The target, a DUF4440 domain-containing protein from Bacteroidota, has this sequence: MKTLGFLCVTLLLFVSTVTAQNTVSPEDQSKIKQLIADETRAFYAKDYETWMTLYRQTPQTYFAQYEKGQLIVKDGWDALSSWATTWFNEGKKGAKPTFAREKTNFRKVNPTYVWVTFKQIKTLDGKKETSQELRIVELIKGEWKMVNHTSMPASTSSVKEELPISEKDKKPSAKSEKKQK

The starting design is a 68-residue minibinder: HDDDDDDADRDAKRFKAHIRAAIAKLVRQSRKKGMSDETLREHAKEAFKMFGQLDESELEAVLASAMS

The site lies mainly on the target's strands and includes a hydrophobic patch of W115, L134 and I136, the aromatic residues Y62, Y66 and Y113, the nonpolar L71 and M152, and the polar Q132, N148 and T150. The binder meets it with two helices and the loop between them. All structures and outcomes here are computed, so each change in binding is a prediction and none is a measurement. Each round mutates the parent sequence, meaning the best design so far, and is compared with it. Mutations always refer to the binder.

Round 1 introduces L26H in the first helix, and the modelled interface deteriorates sharply. The leucine lies against target W115, L134 and I136. Histidine keeps W115 and I136 and forms a hydrogen bond to target N148, but it loses L134 and the binder settles in a different position. The new bond probably cannot repay the cost of placing a polar ring in a hydrophobic patch. L26 stays.

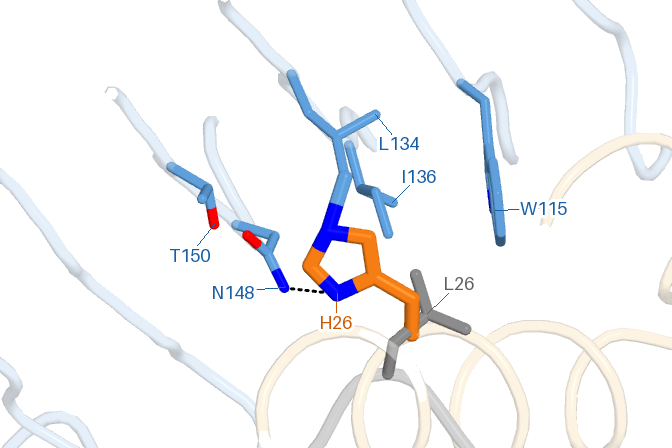
L26H near target W115, L134, I136 and N148, with the old side chain in gray, the new one in orange and target residues in blue. Here and below, any dashes link polar atoms that lie close in one sampled model; the text follows the consensus of the predictions, so the two can differ.

In round 2, R28M is predicted to be helpful. Neither arginine nor methionine at this first-helix position makes a persistent contact with the target, and elsewhere binder M50 loses its contact with target F118. The contacts do not explain the gain. R28M enters the parent sequence.

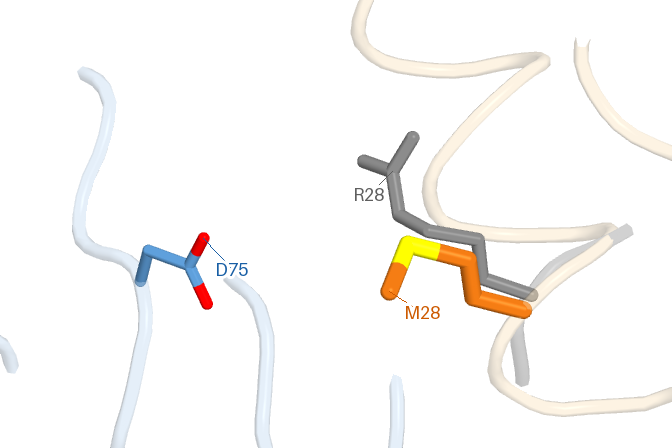
R28M with target D75.

Round 3 tests K33R in the loop between the helices, and the mutation is predicted to be harmful. Both residues form a salt bridge with target E138, hydrogen-bond through their backbone to N110, and lie against Y113 near the positively charged R56. Arginine, however, gives up the lysine's contact with target V109. Binder L26 and Q29 also lose target L134 and I136, respectively, though K25 and M35 gain contacts. Since the charge is unchanged, the broader guanidinium group may simply fit less well. K33 is retained.

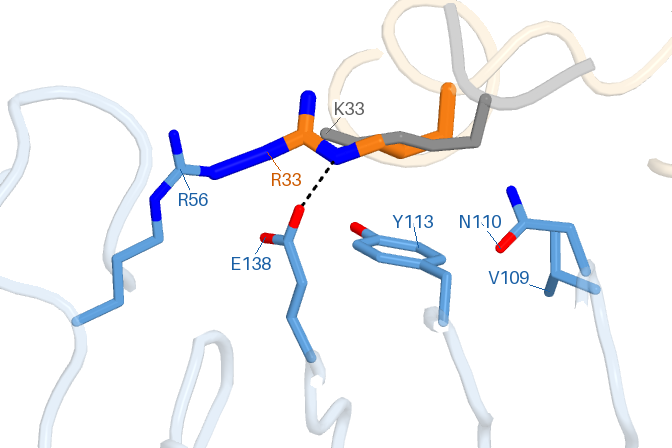
K33R among target R56, V109, N110, Y113 and E138.

With D5E in round 4, the modelled interface is essentially unchanged. This position near the start of the first helix has no lasting target contact with either side chain, and the mutation preserves the negative charge. The parent sequence keeps D5.

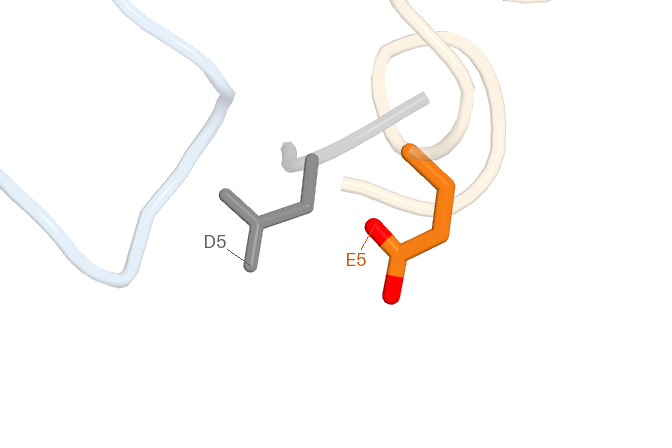
D5E, with the old binder overlaid on the new pose and no target residue near enough to draw.

Round 5 combines A22S and Q29F in the first helix, and the pair is predicted to be very harmful. Serine, like alanine, only grazes target Y62 and T150, and it also brushes L134 and N148. The larger change is at Q29, which hydrogen-bonds to target N148 and the backbone of Q60 and V147, bonds to Y113 through its own backbone, and rests against I136. Phenylalanine touches Q60, Y113 and V147 but makes none of those bonds. Loss of this network is a plausible cause, although the mutations are not separated. Neither is kept.

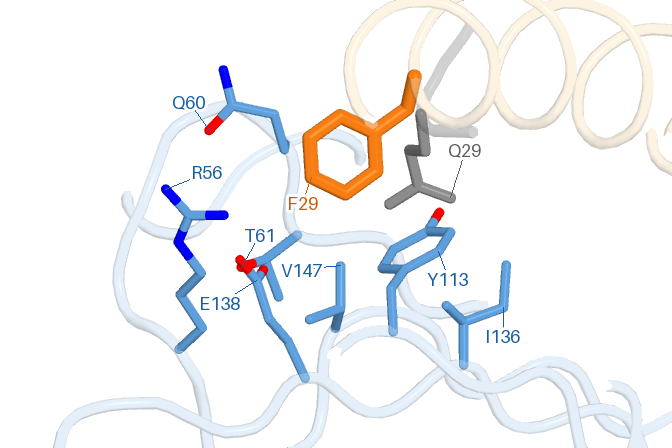
Q29F near target Q60, Y113, I136 and V147.

In round 6, S30T and L54Y are introduced together, and the modelled interface improves. Threonine, in the first helix, preserves the serine's hydrogen bond and packing with target W115 and adds contact with V109, as might be expected from its extra methyl group. Position 54, in the loop after the second helix, makes no sustained target contact as leucine or tyrosine. Elsewhere, binder F15 gains target M152, while binder A44 and F48 lose contacts. The threonine offers the more visible explanation, but the gain can be assigned only to the pair. Both are carried forward.

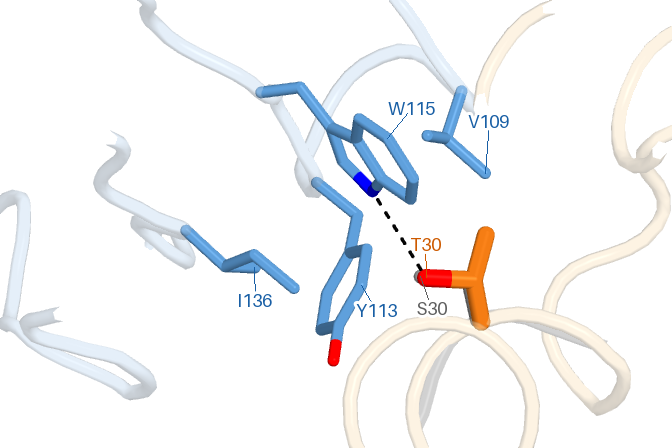
S30T beside target V109, Y113, W115 and I136.

Round 7 pairs A22M with Q29N, and the modelled interface deteriorates severely. Methionine presses against target Y62, which alanine only skims. Asparagine retains an amide but is one methylene shorter than glutamine, and it loses the position's hydrogen bonds, keeping only faint contact with target Q60 and Y113. The binder moves, and its L40 comes away from target W115. Crowding at position 22, insufficient reach at position 29, or both could be responsible. The parent sequence stands.

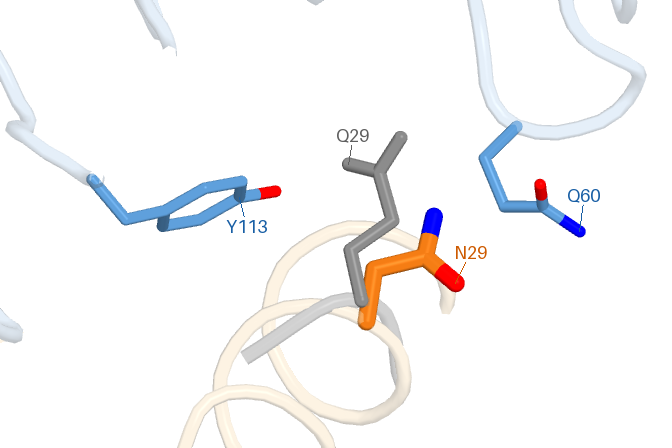
Q29N near target Q60 and Y113, with the old binder overlaid on the new pose.

A22H, made alone in round 8, is predicted to be strongly harmful. Alanine sits lightly against target Y62, T150 and M152, whereas histidine packs against Y62 and hydrogen-bonds to T150. These local gains come with a displaced binder, in which L26 loses target I136 and Q29 loses its backbone bond to target Y113. The likely reading is that alanine's small size lets the helix lie close to the target, and a ring leaves it no room to do so. A22 remains.

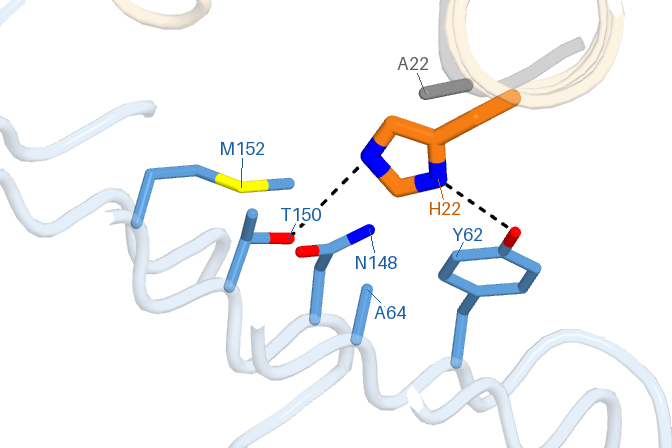
A22H among target Y62, N148, T150 and M152.

For F15N with Q29L in round 9, the prediction is a large deterioration. F15, in the first helix, covers target M152 and P153, while the smaller, polar asparagine makes only glancing contact with target Y66 and L71. Leucine at position 29 touches target Q60 but has no side-chain groups for the glutamine's hydrogen bonds. A hydrophobic contact and a polar network disappear together, so their shares of the loss are unknown. Both mutations are discarded.

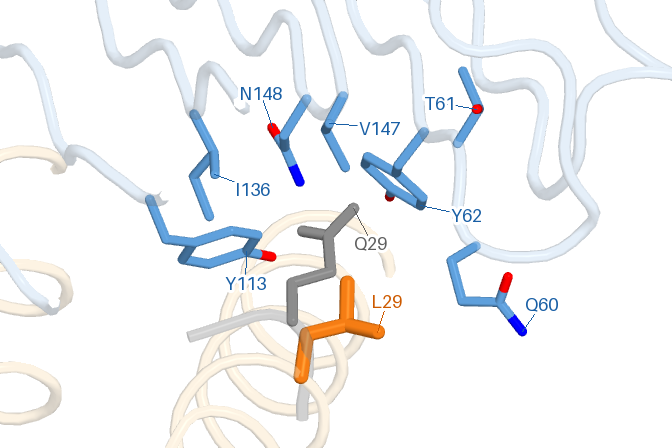
Q29L near target Q60, Y113, I136, V147 and N148.

Round 10 makes H18A in the first helix, which is predicted to be harmless, with no clear benefit. Alanine maintains the histidine's contact with target L71, suggesting that the ring is dispensable. Binder K25 loses its packing against target D75 without an evident penalty. With nothing gained, the parent sequence keeps H18.

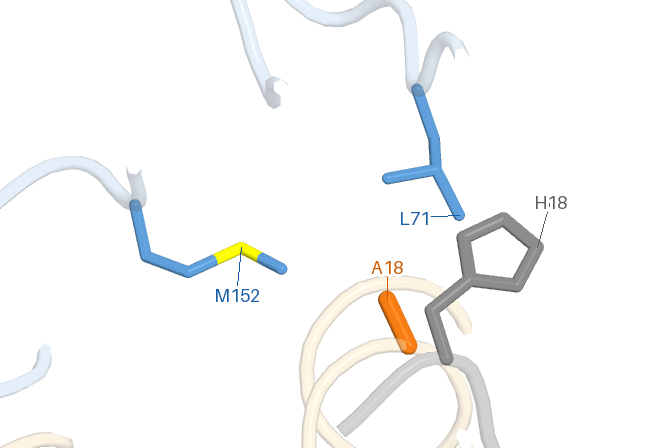
H18A with target L71 and M152.

The modelled interface improves with M50H in round 11. Methionine at this second-helix position contacts target T117, Q132 and L134, whereas histidine contacts only Q132. Elsewhere, binder R14, I19 and A44 gain contacts with target L71, M152 and W115, respectively, and binder F15 loses target P153. Histidine may suit the polar Q132 or allow both helices to seat better, but its own contacts do not establish the reason. M50H joins the parent sequence.

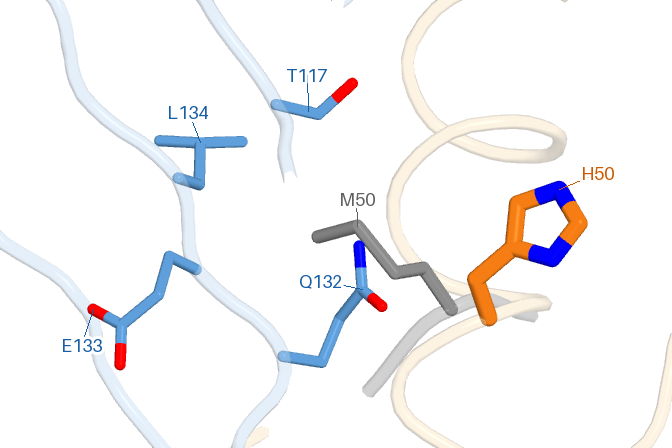
M50H near target T117, Q132, E133 and L134.

In round 12, A22Q and Q29E together are predicted to be highly harmful. Glutamine at position 22 lies against target Y62 and hydrogen-bonds to N148 and T150, but the binder is displaced, as it is with histidine there. Glutamate at position 29 gains a salt bridge with target R56, yet sits near the negatively charged E138 and loses the original hydrogen bonds. It resembles glutamine in shape but cannot donate a bond to a backbone carbonyl. Either mutation could account for the result, and neither is adopted.

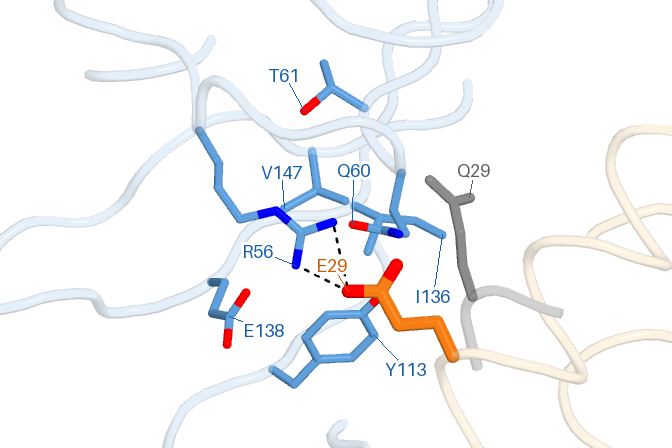
Q29E among target R56, Q60, Y113, E138 and V147.

R14K, in round 13, leaves the modelled interface about where it was. Arginine in the first helix rests against target L71, while lysine keeps the positive charge and only brushes that residue. Close packing here therefore appears to contribute little. R14 stays in place.

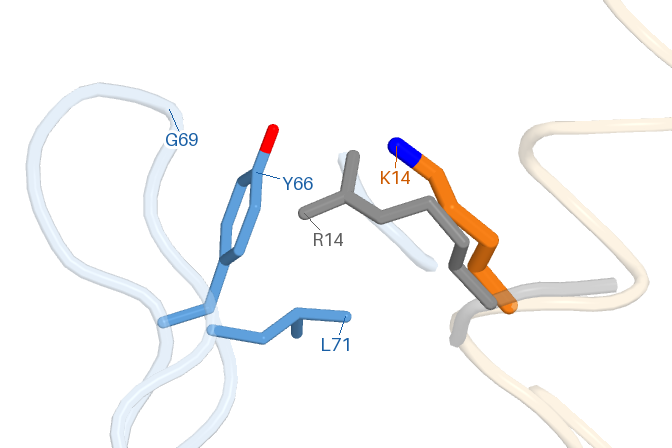
R14K near target Y66, G69 and L71.

Round 14 combines R14M with G52A, and the modelled interface deteriorates. Methionine makes only slight contact with target Y66 and L71. G52, just after the second helix, forms backbone hydrogen bonds with target S157 and S158, and these vanish with alanine. Its binder neighbours also suffer, F51 losing target T150 and Q53 its hydrogen bond to target T156. Glycine may allow a backbone shape or close approach that alanine cannot, though removal of the charge at position 14 could also contribute. The pair is not kept.

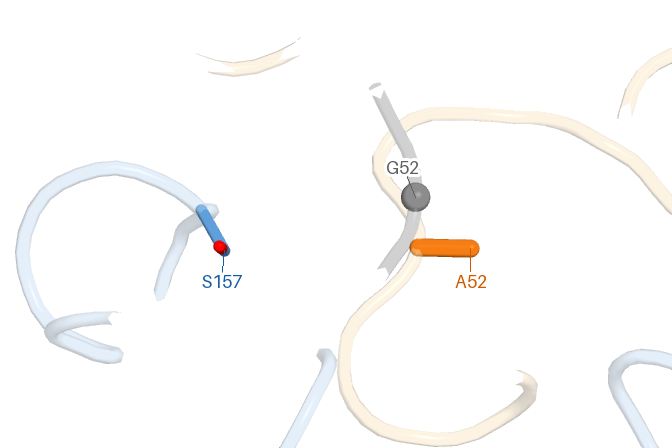
G52A with target S157.

In round 15, R14E with L40E is predicted to do substantial harm. R14 contacts target L71, and L40, in the second helix, contacts target W115. Neither glutamate holds on to the target. The binder changes position, and its A44 also leaves W115. A carboxylate is a poor replacement for leucine against a tryptophan ring, which may explain the loss, but the charge reversal at position 14 is not tested separately. The parent sequence is unaltered.

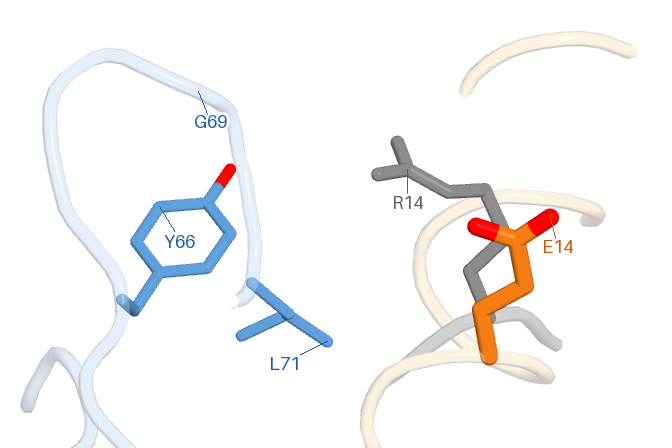
R14E near target Y66, G69 and L71.

Round 16 tests D4A, and the predicted effect is neutral. Both side chains stay clear of the target near the start of the first helix, so removing this charge has no apparent bearing on the interface. D4 is retained.

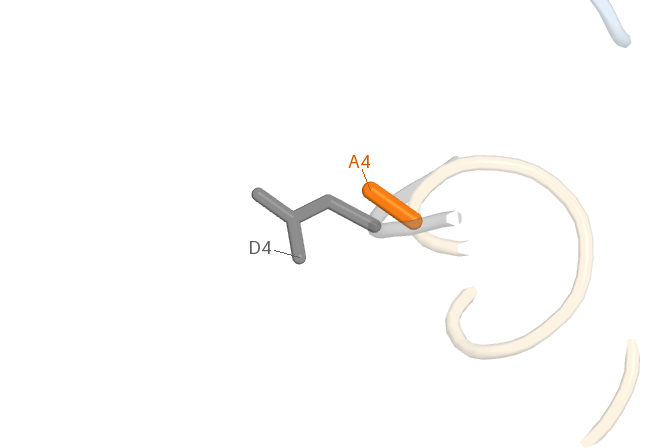
D4A, with the old binder superimposed on the new pose and no target residue within drawing range.

The best design carries R28M, S30T, M50H and L54Y. Its modelled interface is confidently predicted and much improved over the start. Its sequence is: HDDDDDDADRDAKRFKAHIRAAIAKLVMQTRKKGMSDETLREHAKEAFKHFGQYDESELEAVLASAMS

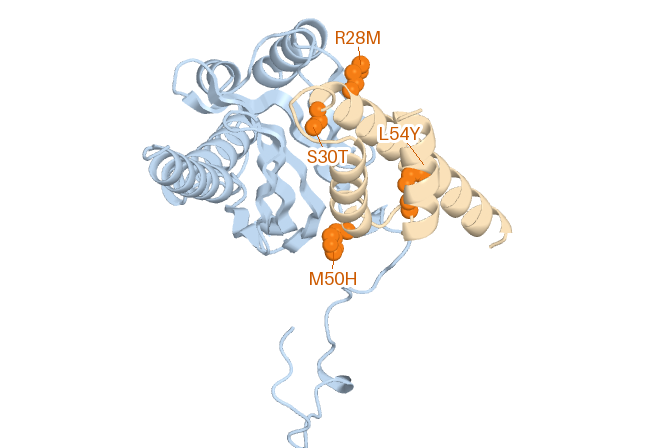
The final complex, with the target in pale blue, the binder in pale orange and side chains that differ from the start as orange spheres.

The predictions favor a binder that covers the target's hydrophobic patch with nonpolar side chains, notably L26 against W115, L134 and I136, supported by binder L40 and A44 on W115. Binder F15 and F51 provide aromatic cover around target M152. They favor a small residue at binder position 22 and, on evidence from paired mutations only, glutamine at 29 for its hydrogen bonds and glycine at 52 for backbone contact with target S157 and S158. Lysine is preferred to arginine at 33, and histidine to methionine at 50. Threonine at 30 bonds to target W115 and reaches V109, although its benefit is seen only alongside Y54, and M28 helps without a visible contact.

Binder positions 4, 5 and 18 tolerate the substitutions tried, and 14 accepts lysine. The changes to avoid are polar or charged groups in place of the hydrophobic contacts, bulk at position 22, and loss of the Q29 network. In these models, a new hydrogen bond or salt bridge does not rescue a design whose helices have moved out of place.